Designing a minibinder against an SDR family oxidoreductase

The target is an SDR family NAD(P)-dependent oxidoreductase from Moraxellaceae, or possibly one domain of it.

Target sequence: MNIFRRKKSSQGCIVVIGTHVEALSQALLPQAQSQKLALYQVSHSQQYNTLHHEALNQLTSVNANLIDPKAMVQLFKKIKQAGHVVELVVFQPATPIEIASTDLTPEYIQQRWQDIGLSAITIAQHAIKSMLPRQQGKFIALGSMHASEPDSGWLADGALQAGNRALFQSLAREFQPQGIQCCYMALSGWSTENMQTAQAIAQTCWHIYQQPRSAWSQELSLYR

Starting binder, the first parent: MTWAGKFWREILEEDSEEYKEYLREYSDGDAEVIREAFRNLNIDFPGYEEIKERLIREVLRDS

In silico complex, binder last:
């Protein structure tokens, strides 16, 4: 038996998780393939299922309930069982929506909370826990310039993104001393379904991925 | 308790066999490598130091 079984070389992976993540996953895939990183594309769904895309080599699509801790346990367990080490998680929350203040209802705000804030908290708990044993990993949250530059029409989503920005600042304080980079990427003019925009975001994600610990960014702004 | 404290408690108590296997592979039996892995952690849950020393002893005993 080869003695290298005691010192396994595990394959790294990237997890792109959130809402409408297909364009960002496709934008990240070429460089992930060239660096031999597996890619997990995780979309919100009430039902848990998995599809491996043989034609796209190392791409696995997962549907999971992003606010269900049991689904997150199942996701990260499956990644580990596949022999993959999580090196990067990119969280893409629901795209900010402009809405008149007079149209805000408690039910609308509660749904946006689930899609933006609660999902961020749920995902962060499991993503960071998956990185802690090795004290190595990077977690990027896509955000909005409305978090720090509020405006009328963005009352709900701006407040929620301000909460996410604060969440990631707190995560950076707590976990960067433990080897885990936490970065909030504020977007202006955000359209994550646009492929040209997704490619720019992916390029920035690769920049963050490659940062040495002496030069970690905790927040970046990407203007259009 | 911080999230770091909670997650490390779960790793060290609930997933301890899996974590010990990682430590055996990471350290290749070098006790100082194992202790260095813990040195930079700011962990604040009760009993952490006892659990840490037990795990280090068990990893080294089985190496």
């Amino acid at each position: 038996m080869n003695i290298f079984r005691r010192k396994k070389s595990s394959q790294g992976c990237i997890v792109v998780i959130g809402t409408h993540v297909e364009a960002l996953s496709q934008a990240l895939l070429p460089q992930a393939q060239s660096q031999k990183l597996a890619l997990y594309q995780v979309s919100h769904s009430q039902q848990y299922n998995t599809l491996h895309h043989e034609a796209l080599n190392q791409l696995t699509s997962v549907n999971a309930n992003l606010i269900d801790p049991k689904a997150m346990v199942q996701l990260f367990k499956k990644i580990k069982q596949a022999g993959h080490v999580v090196e990067l998680v990119v969280f893409q929350p629901a795209t900010p929506i402009e809405i008149a203040s007079t149209d805000l209802t408690p039910e609308y705000i509660q749904q946006r909370w689930q899609d933006i804030g609660l999902s961020a908290i749920t995902i962060a708990q499991h993503a960071i826990k998956s990185m802690l044993p090795r004290q190595q990993g990077k977690f990027i949250a896509l955000g909005s310039m409305h978090a720090s530059e509020p405006d009328s029409g963005w009352l709900a989503d701006g407040a929620l993104q301000a909460g996410n920005r604060a969440l990631f600042q707190s995560l950076a304080r707590e976990f960067q001393p433990q080897g885990i980079q936490c970065c909030y990427m504020a977007l202006s003019g955000w359209s994550t379904e646009n492929m040209q925009t997704a490619q720019a975001i992916a390029q920035t994600c690769w920049h963050i991925y490659q940062q040495p610990r002496s030069a970690w960014s905790q927040e970046l702004s990407l203007y259009r | 308790m911080t999230w770091a404290g909670k997650f490390w408690r779960e790793i060290l108590e609930e997933d301890s066999e899996e974590y010990k296997e990682y430590l055996r592979e990471y350290s290749d039996g070098d006790a100082e490598v194992i202790r260095e892995a813990f040195r930079n952690l700011n962990i604040d849950f009760p009993g952490y130091e006892e659990i840490k020393e037990r795990l280090i002893r068990e990893v080294l005993r089985d190496s």

Every structure here, and every effect of a sequence change, comes from computation rather than measurement.

Is the pair of replacements E18G and Y19S bad news for predicted binding?

Result: Yes, it is. In the parent's first helix, E18 forms a salt bridge with the target's K80, and Y19 rests against the target's P133. Glycine and serine offer neither the charge nor the ring, and the variant cannot be placed reliably. Either replacement could be responsible.

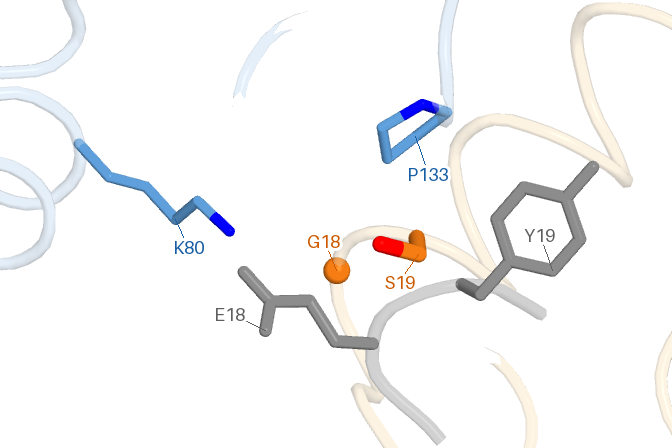
E18G and Y19S laid onto the parent's pose near the target's K80 and P133, with old side chains gray, new ones orange and target residues blue. The close-ups each come from a single predicted structure, whose polar contacts are dashed; the text goes by what most predictions agree on, which may be fewer bonds.

What is the expected affinity change for the variant combining Y19S and A37S?

Result: A large decrease, with no dependable pose. A37, in the second helix, hydrogen bonds to the target's Q135 through its backbone, which serine could also do. Suspicion therefore falls on the missing Y19 ring, though neither replacement is tested alone.

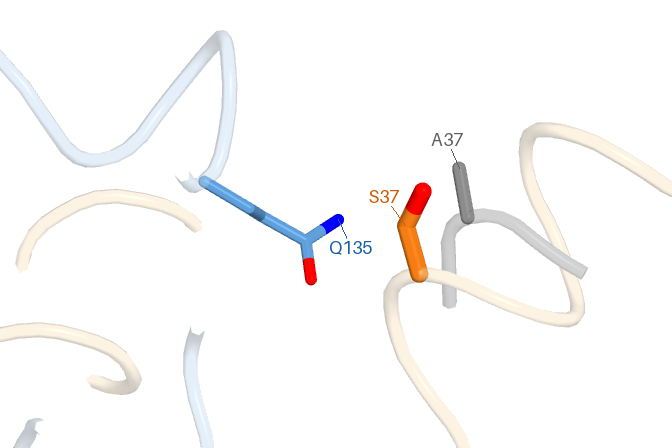
A37S laid onto the parent's pose, beside the target's Q135.

If E10L and D15E were the only differences from the parent, would predicted binding remain the same?

Result: No, it would fall sharply, leaving the pose uncertain. In the first helix, E10 lies against the target's K129 and forms a salt bridge with it, while D15 only grazes that lysine. Since leucine removes a charge and D15E keeps one, E10L is the likelier cause.

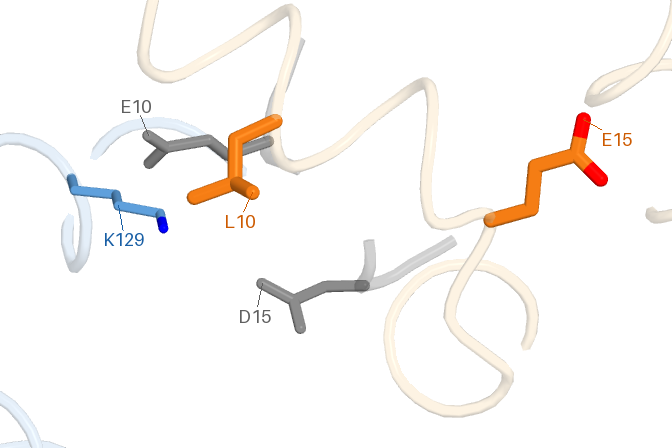
E10L and D15E laid onto the parent's pose, near the target's K129.

Does W8R impair modelled binding to the target?

Result: Yes, severely, and no convincing complex emerges. The parent's W8, in the first helix, covers the target's L132 and Q135 and hydrogen bonds to Q178. Arginine can donate hydrogen bonds too, but a flexible, charged chain is probably a poor substitute for a broad ring beside leucine.

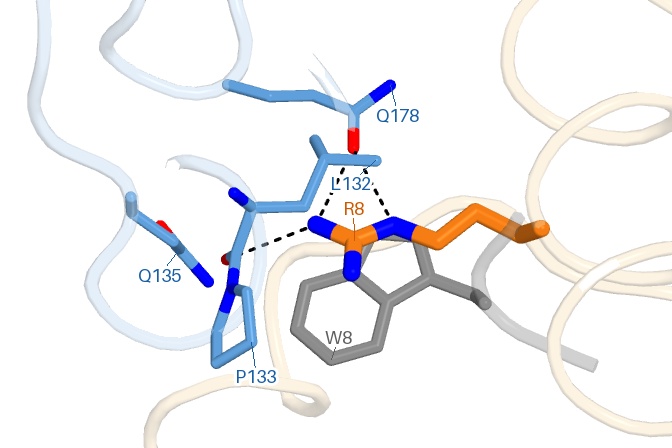
W8R with the target's L132, P133, Q135 and Q178.

Is the variant with E18T and L41F a predicted gain or loss for binding?

Result: Seemingly a loss. Threonine gives up the salt bridge from E18 to the target's K80. In the second helix, phenylalanine adds bulk where L41 meets the target's Q135 and Q178. Either might hurt, and there is no trustworthy pose to help decide.

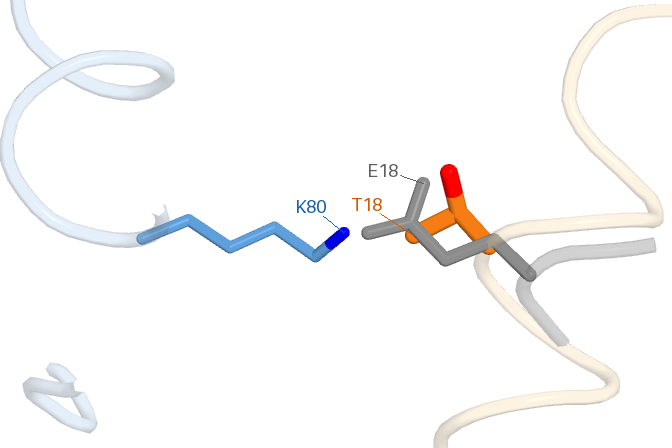
E18T beside the target's K80.

Do Y26H and L41I give the target a stronger predicted partner than the parent?

Result: Yes, a stronger one, and this variant becomes the parent. Position 26, in the first helix, has no lasting target contact before or after, and I41 merely brushes the target's Q135 and Q178, where leucine sat snugly. Elsewhere, the binder's W8 gains contact with P133 and its E25 forms a salt bridge with R134. The benefit may be indirect and cannot be credited to either replacement alone.

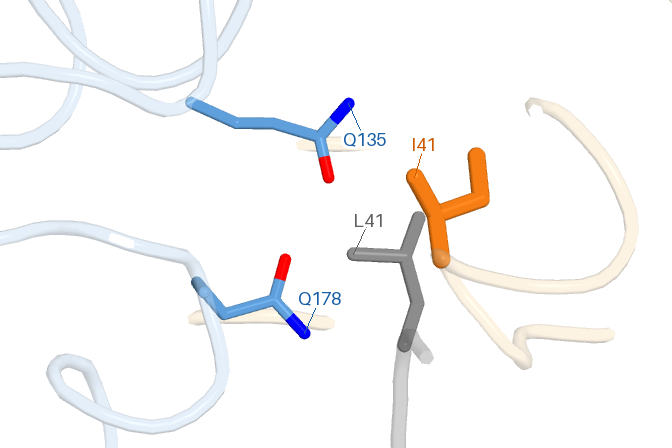
L41I beside the target's Q135 and Q178.

Are F7A and E18I together bad news for modelled binding?

Result: Yes, very bad news. The parent's F7, in the first helix, nestles among the target's Q125, K129, L132 and F175, whereas alanine scarcely reaches L132. I18 still touches the target's K80 but cannot form a salt bridge. The binder shifts, and its W8 leaves P133. Losing the buried ring looks costly, although the lost charge may contribute.

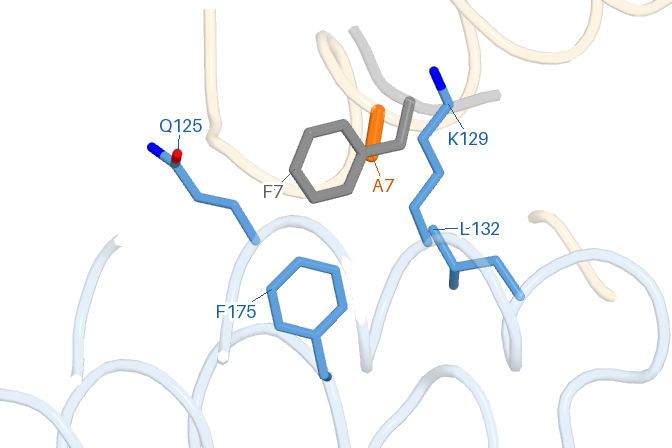
F7A among the target's Q125, K129, L132 and F175.

What affinity change is expected from I11N?

Result: A steep decrease, and the binder finds no settled position. In the parent's first helix, I11 fits against the target's L132, P133 and K129. That surface is largely greasy, so a polar amide would probably shed water without finding hydrogen bond partners in return.

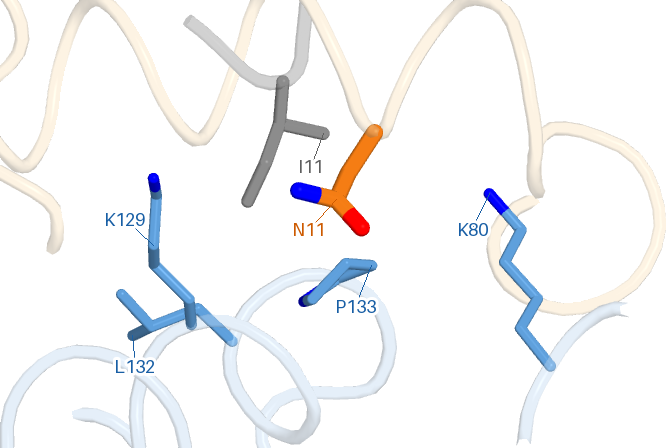
I11N with the target's K80, K129, L132 and P133.

With T2D as the only change, would computed binding stay the same?

Result: No, it would decrease. T2, in the loop before the first helix, hydrogen bonds to the target's E174. Aspartate instead puts a negative charge next to that glutamate, and repulsion is the likely problem. The salt bridges from the binder's D15 to K80 and E25 to R134 also disappear.

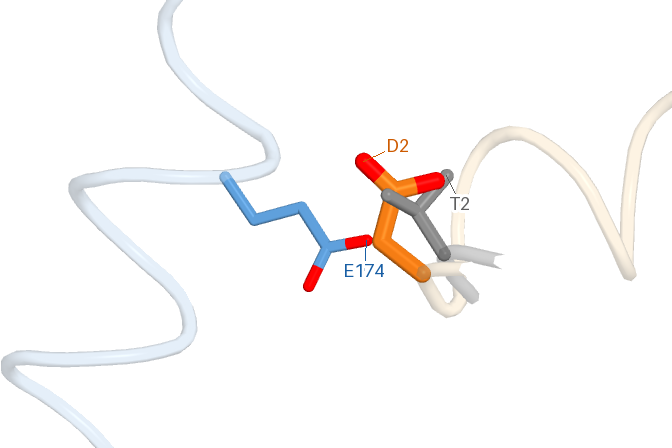
T2D beside the target's E174.

Does I11L impair predicted binding?

Result: Yes, greatly. Of isoleucine's partners on the target, K129, L132 and P133, leucine keeps only P133. The pose moves, and the binder's W8 and E10 lose their packing against P133 and K129, respectively. Taken with I11N, this suggests that the site needs isoleucine's particular branching as well as its hydrophobicity.

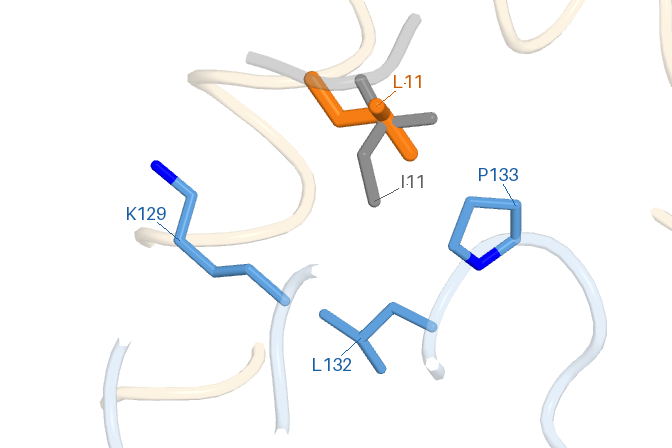
I11L with the target's K129, L132 and P133.

Is W8Y a gain or a loss for modelled binding?

Result: Seemingly a heavy loss, with no credible docking. The parent's W8 spans the target's L132, P133 and Q135 while hydrogen bonding to Q178. Tyrosine is aromatic and can donate a hydrogen bond, but it is smaller and holds its donor elsewhere. As with arginine, tryptophan's geometry appears hard to imitate.

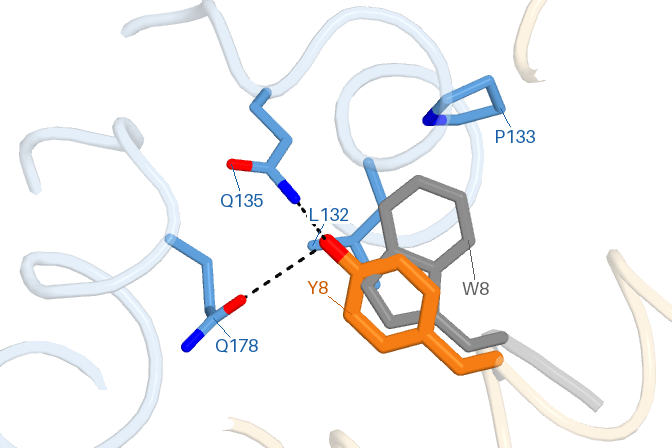
W8Y with the target's L132, P133, Q135 and Q178.

Is E10R predicted to give the target a stronger partner than the parent?

Result: No, a much weaker one. The salt bridge from E10 to the target's K129 is gone, and arginine makes no stable target contact. The binder is displaced, and its I11 also leaves K129. Together with the variant containing E10L, this points to a need for negative charge opposite the lysine.

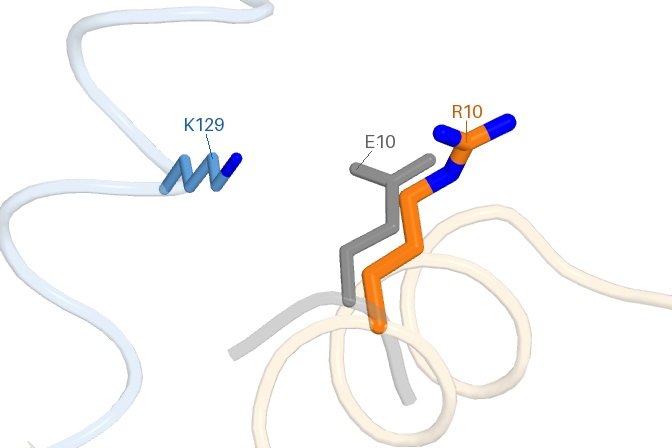
E10R near the target's K129.

Is combining F7Y with E18Y bad news for computed binding?

Result: Yes, the drop is large. Y7 keeps the target's Q125, K129 and F175 but trades L132 for I128 as the pose shifts. Y18 leans on the target's K80 without glutamate's salt bridge. The added hydroxyl at position 7 may suit its greasy surroundings poorly, but its effect cannot be separated from that of E18Y.

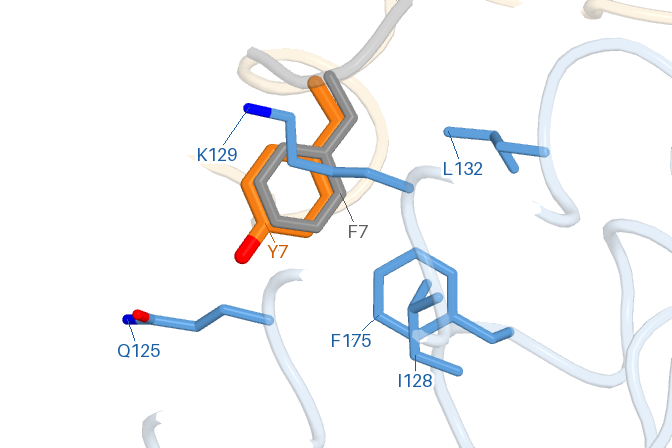
F7Y among the target's Q125, I128, K129, L132 and F175.

What is the expected affinity change for Y22L?

Result: An increase, making this the new parent. In the first helix, Y22 touches only the target's R134, while leucine also reaches P133 and F4, near the target's N-terminus. The binder repositions, bringing its H26 against F4 and its D28 into a salt bridge with the target's K7. The compact, nonpolar leucine may help draw in that N-terminal segment, outweighing lost contacts such as the binder's I11 with K129.

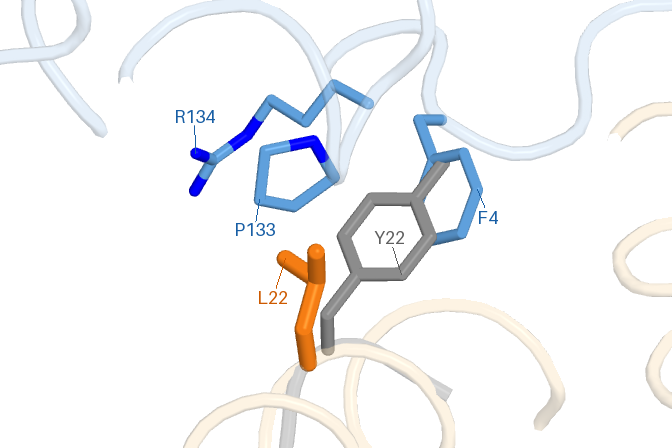
Y22L with the target's F4, P133 and R134, the old binder laid onto the new pose.

If G5Q alone separated a variant from the parent, would predicted binding be unchanged?

Result: No, it would increase, and G5Q is carried forward. Neither residue holds a persistent target contact, and the binder's T2 even loses some packing against the target's E174, so contacts do not explain the gain. Glutamine favors helices more than glycine does and may steady the start of the first helix.

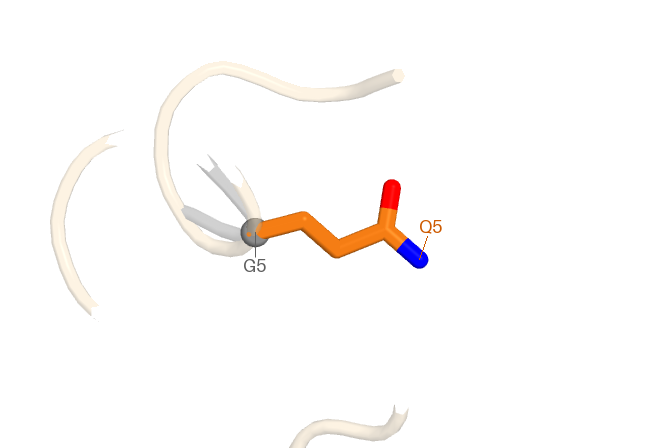
G5Q, with no target residue close enough to be drawn.

Is Y19R expected to impair binding?

Result: Yes, badly. Tyrosine lies against the target's P133, whereas arginine contacts the target's F4 instead. The binder's L22 comes away from P133 and R134, and its D15 loses a salt bridge with K129. Aromatic rings stack well with proline, and losing that pairing could explain this variant and both containing Y19S.

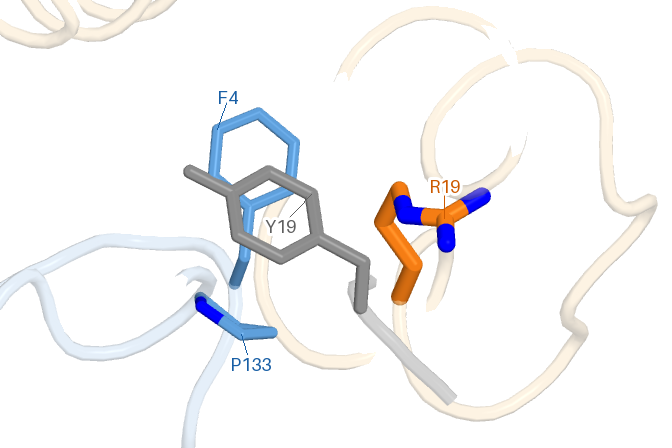
Y19R with the target's F4 and P133.

Do A4V and N42I add up to a predicted gain or loss?

Result: Seemingly a loss. Like alanine, the binder's V4 sits against the target's E174 and F175 with a backbone hydrogen bond to E174, and it also reaches Q178. The binder's loop residue 42 goes from skimming Q178 to making a backbone hydrogen bond with it. These added contacts do not explain the decline. Valine's weaker helix preference or an exposed isoleucine might.

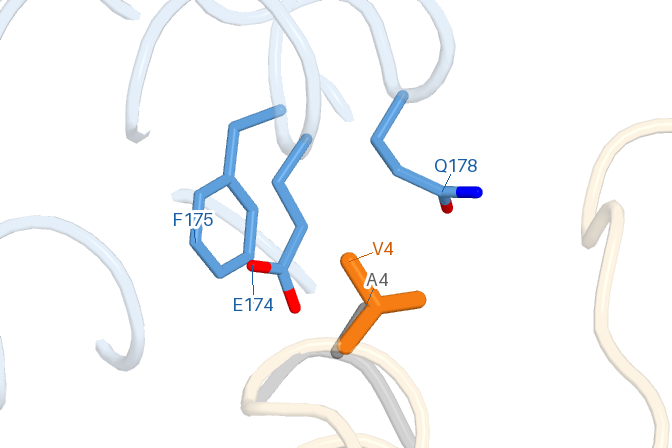
A4V with the target's E174, F175 and Q178.

Does H26D make a stronger modelled partner for the target than the parent?

Result: No, a weaker one. Aspartate keeps histidine's contact with the target's F4 and adds a salt bridge to R134. However, the binder's L22 loses P133, and its N40 loses a hydrogen bond to the backbone of the target's M1. The new charge pair apparently fails to repay those losses.

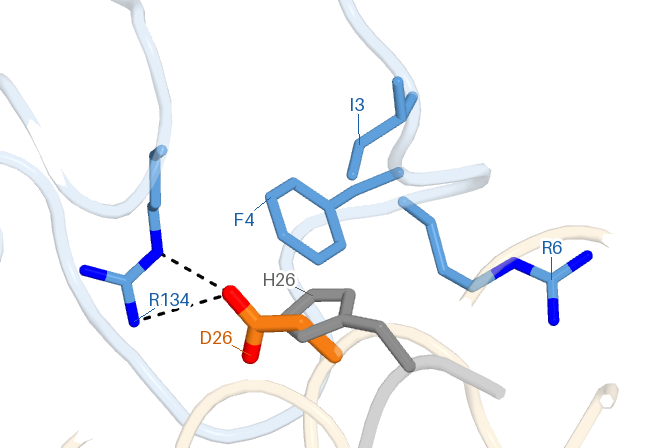
H26D with the target's I3, F4, R6 and R134.

The best design overall carries G5Q, Y22L, Y26H and L41I. It is predicted to bind far better than the starting binder, with a confidently modelled interface.

Final sequence: MTWAQKFWREILEEDSEEYKELLREHSDGDAEVIREAFRNINIDFPGYEEIKERLIREVLRDS

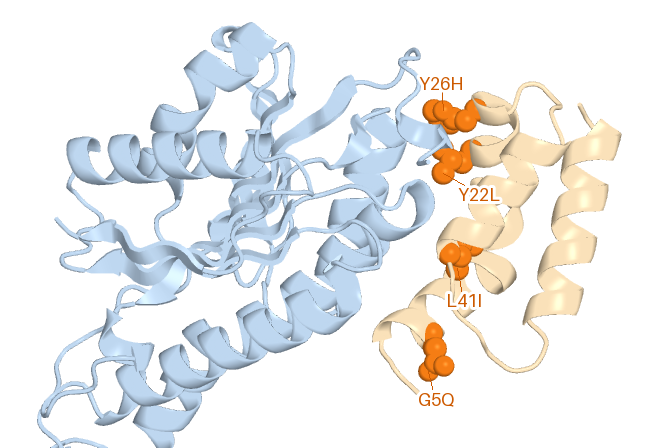
The whole final complex, with the target pale blue, the binder pale orange and side chains that differ from the start as orange spheres.

So what does this target want? The predictions favor a closely fitted hydrophobic face on the binder's first helix. Tryptophan at 8 and isoleucine at 11 cover the target's L132 and P133, and even similar side chains fare poorly. Tyrosine at 19 pairs with P133. Phenylalanine at 7 lies between the target's L132 and F175, though it is only varied alongside position 18. The binder's W3, never varied, covers I121, Q125, L171 and F175.

Around that face, the predictions favor glutamate at 10 opposite the target's K129 and a neutral hydrogen bond donor, threonine, at 2 beside E174. Glutamate at 18, facing K80, seems worth keeping, although the evidence comes only from paired replacements. Leucine at 22 and histidine at 26 meet the target's F4, while the binder's V33, E36 and A37 lie against the target's I3. Glutamine is preferred to glycine at 5, away from the interface.

The predictions argue against reshaping the binder's central hydrophobic residues, putting arginine at 8, 10 or 19, and putting aspartate at 2 or 26. They also suggest that an extra hydrogen bond or salt bridge is no bargain if it disturbs the packing already in place.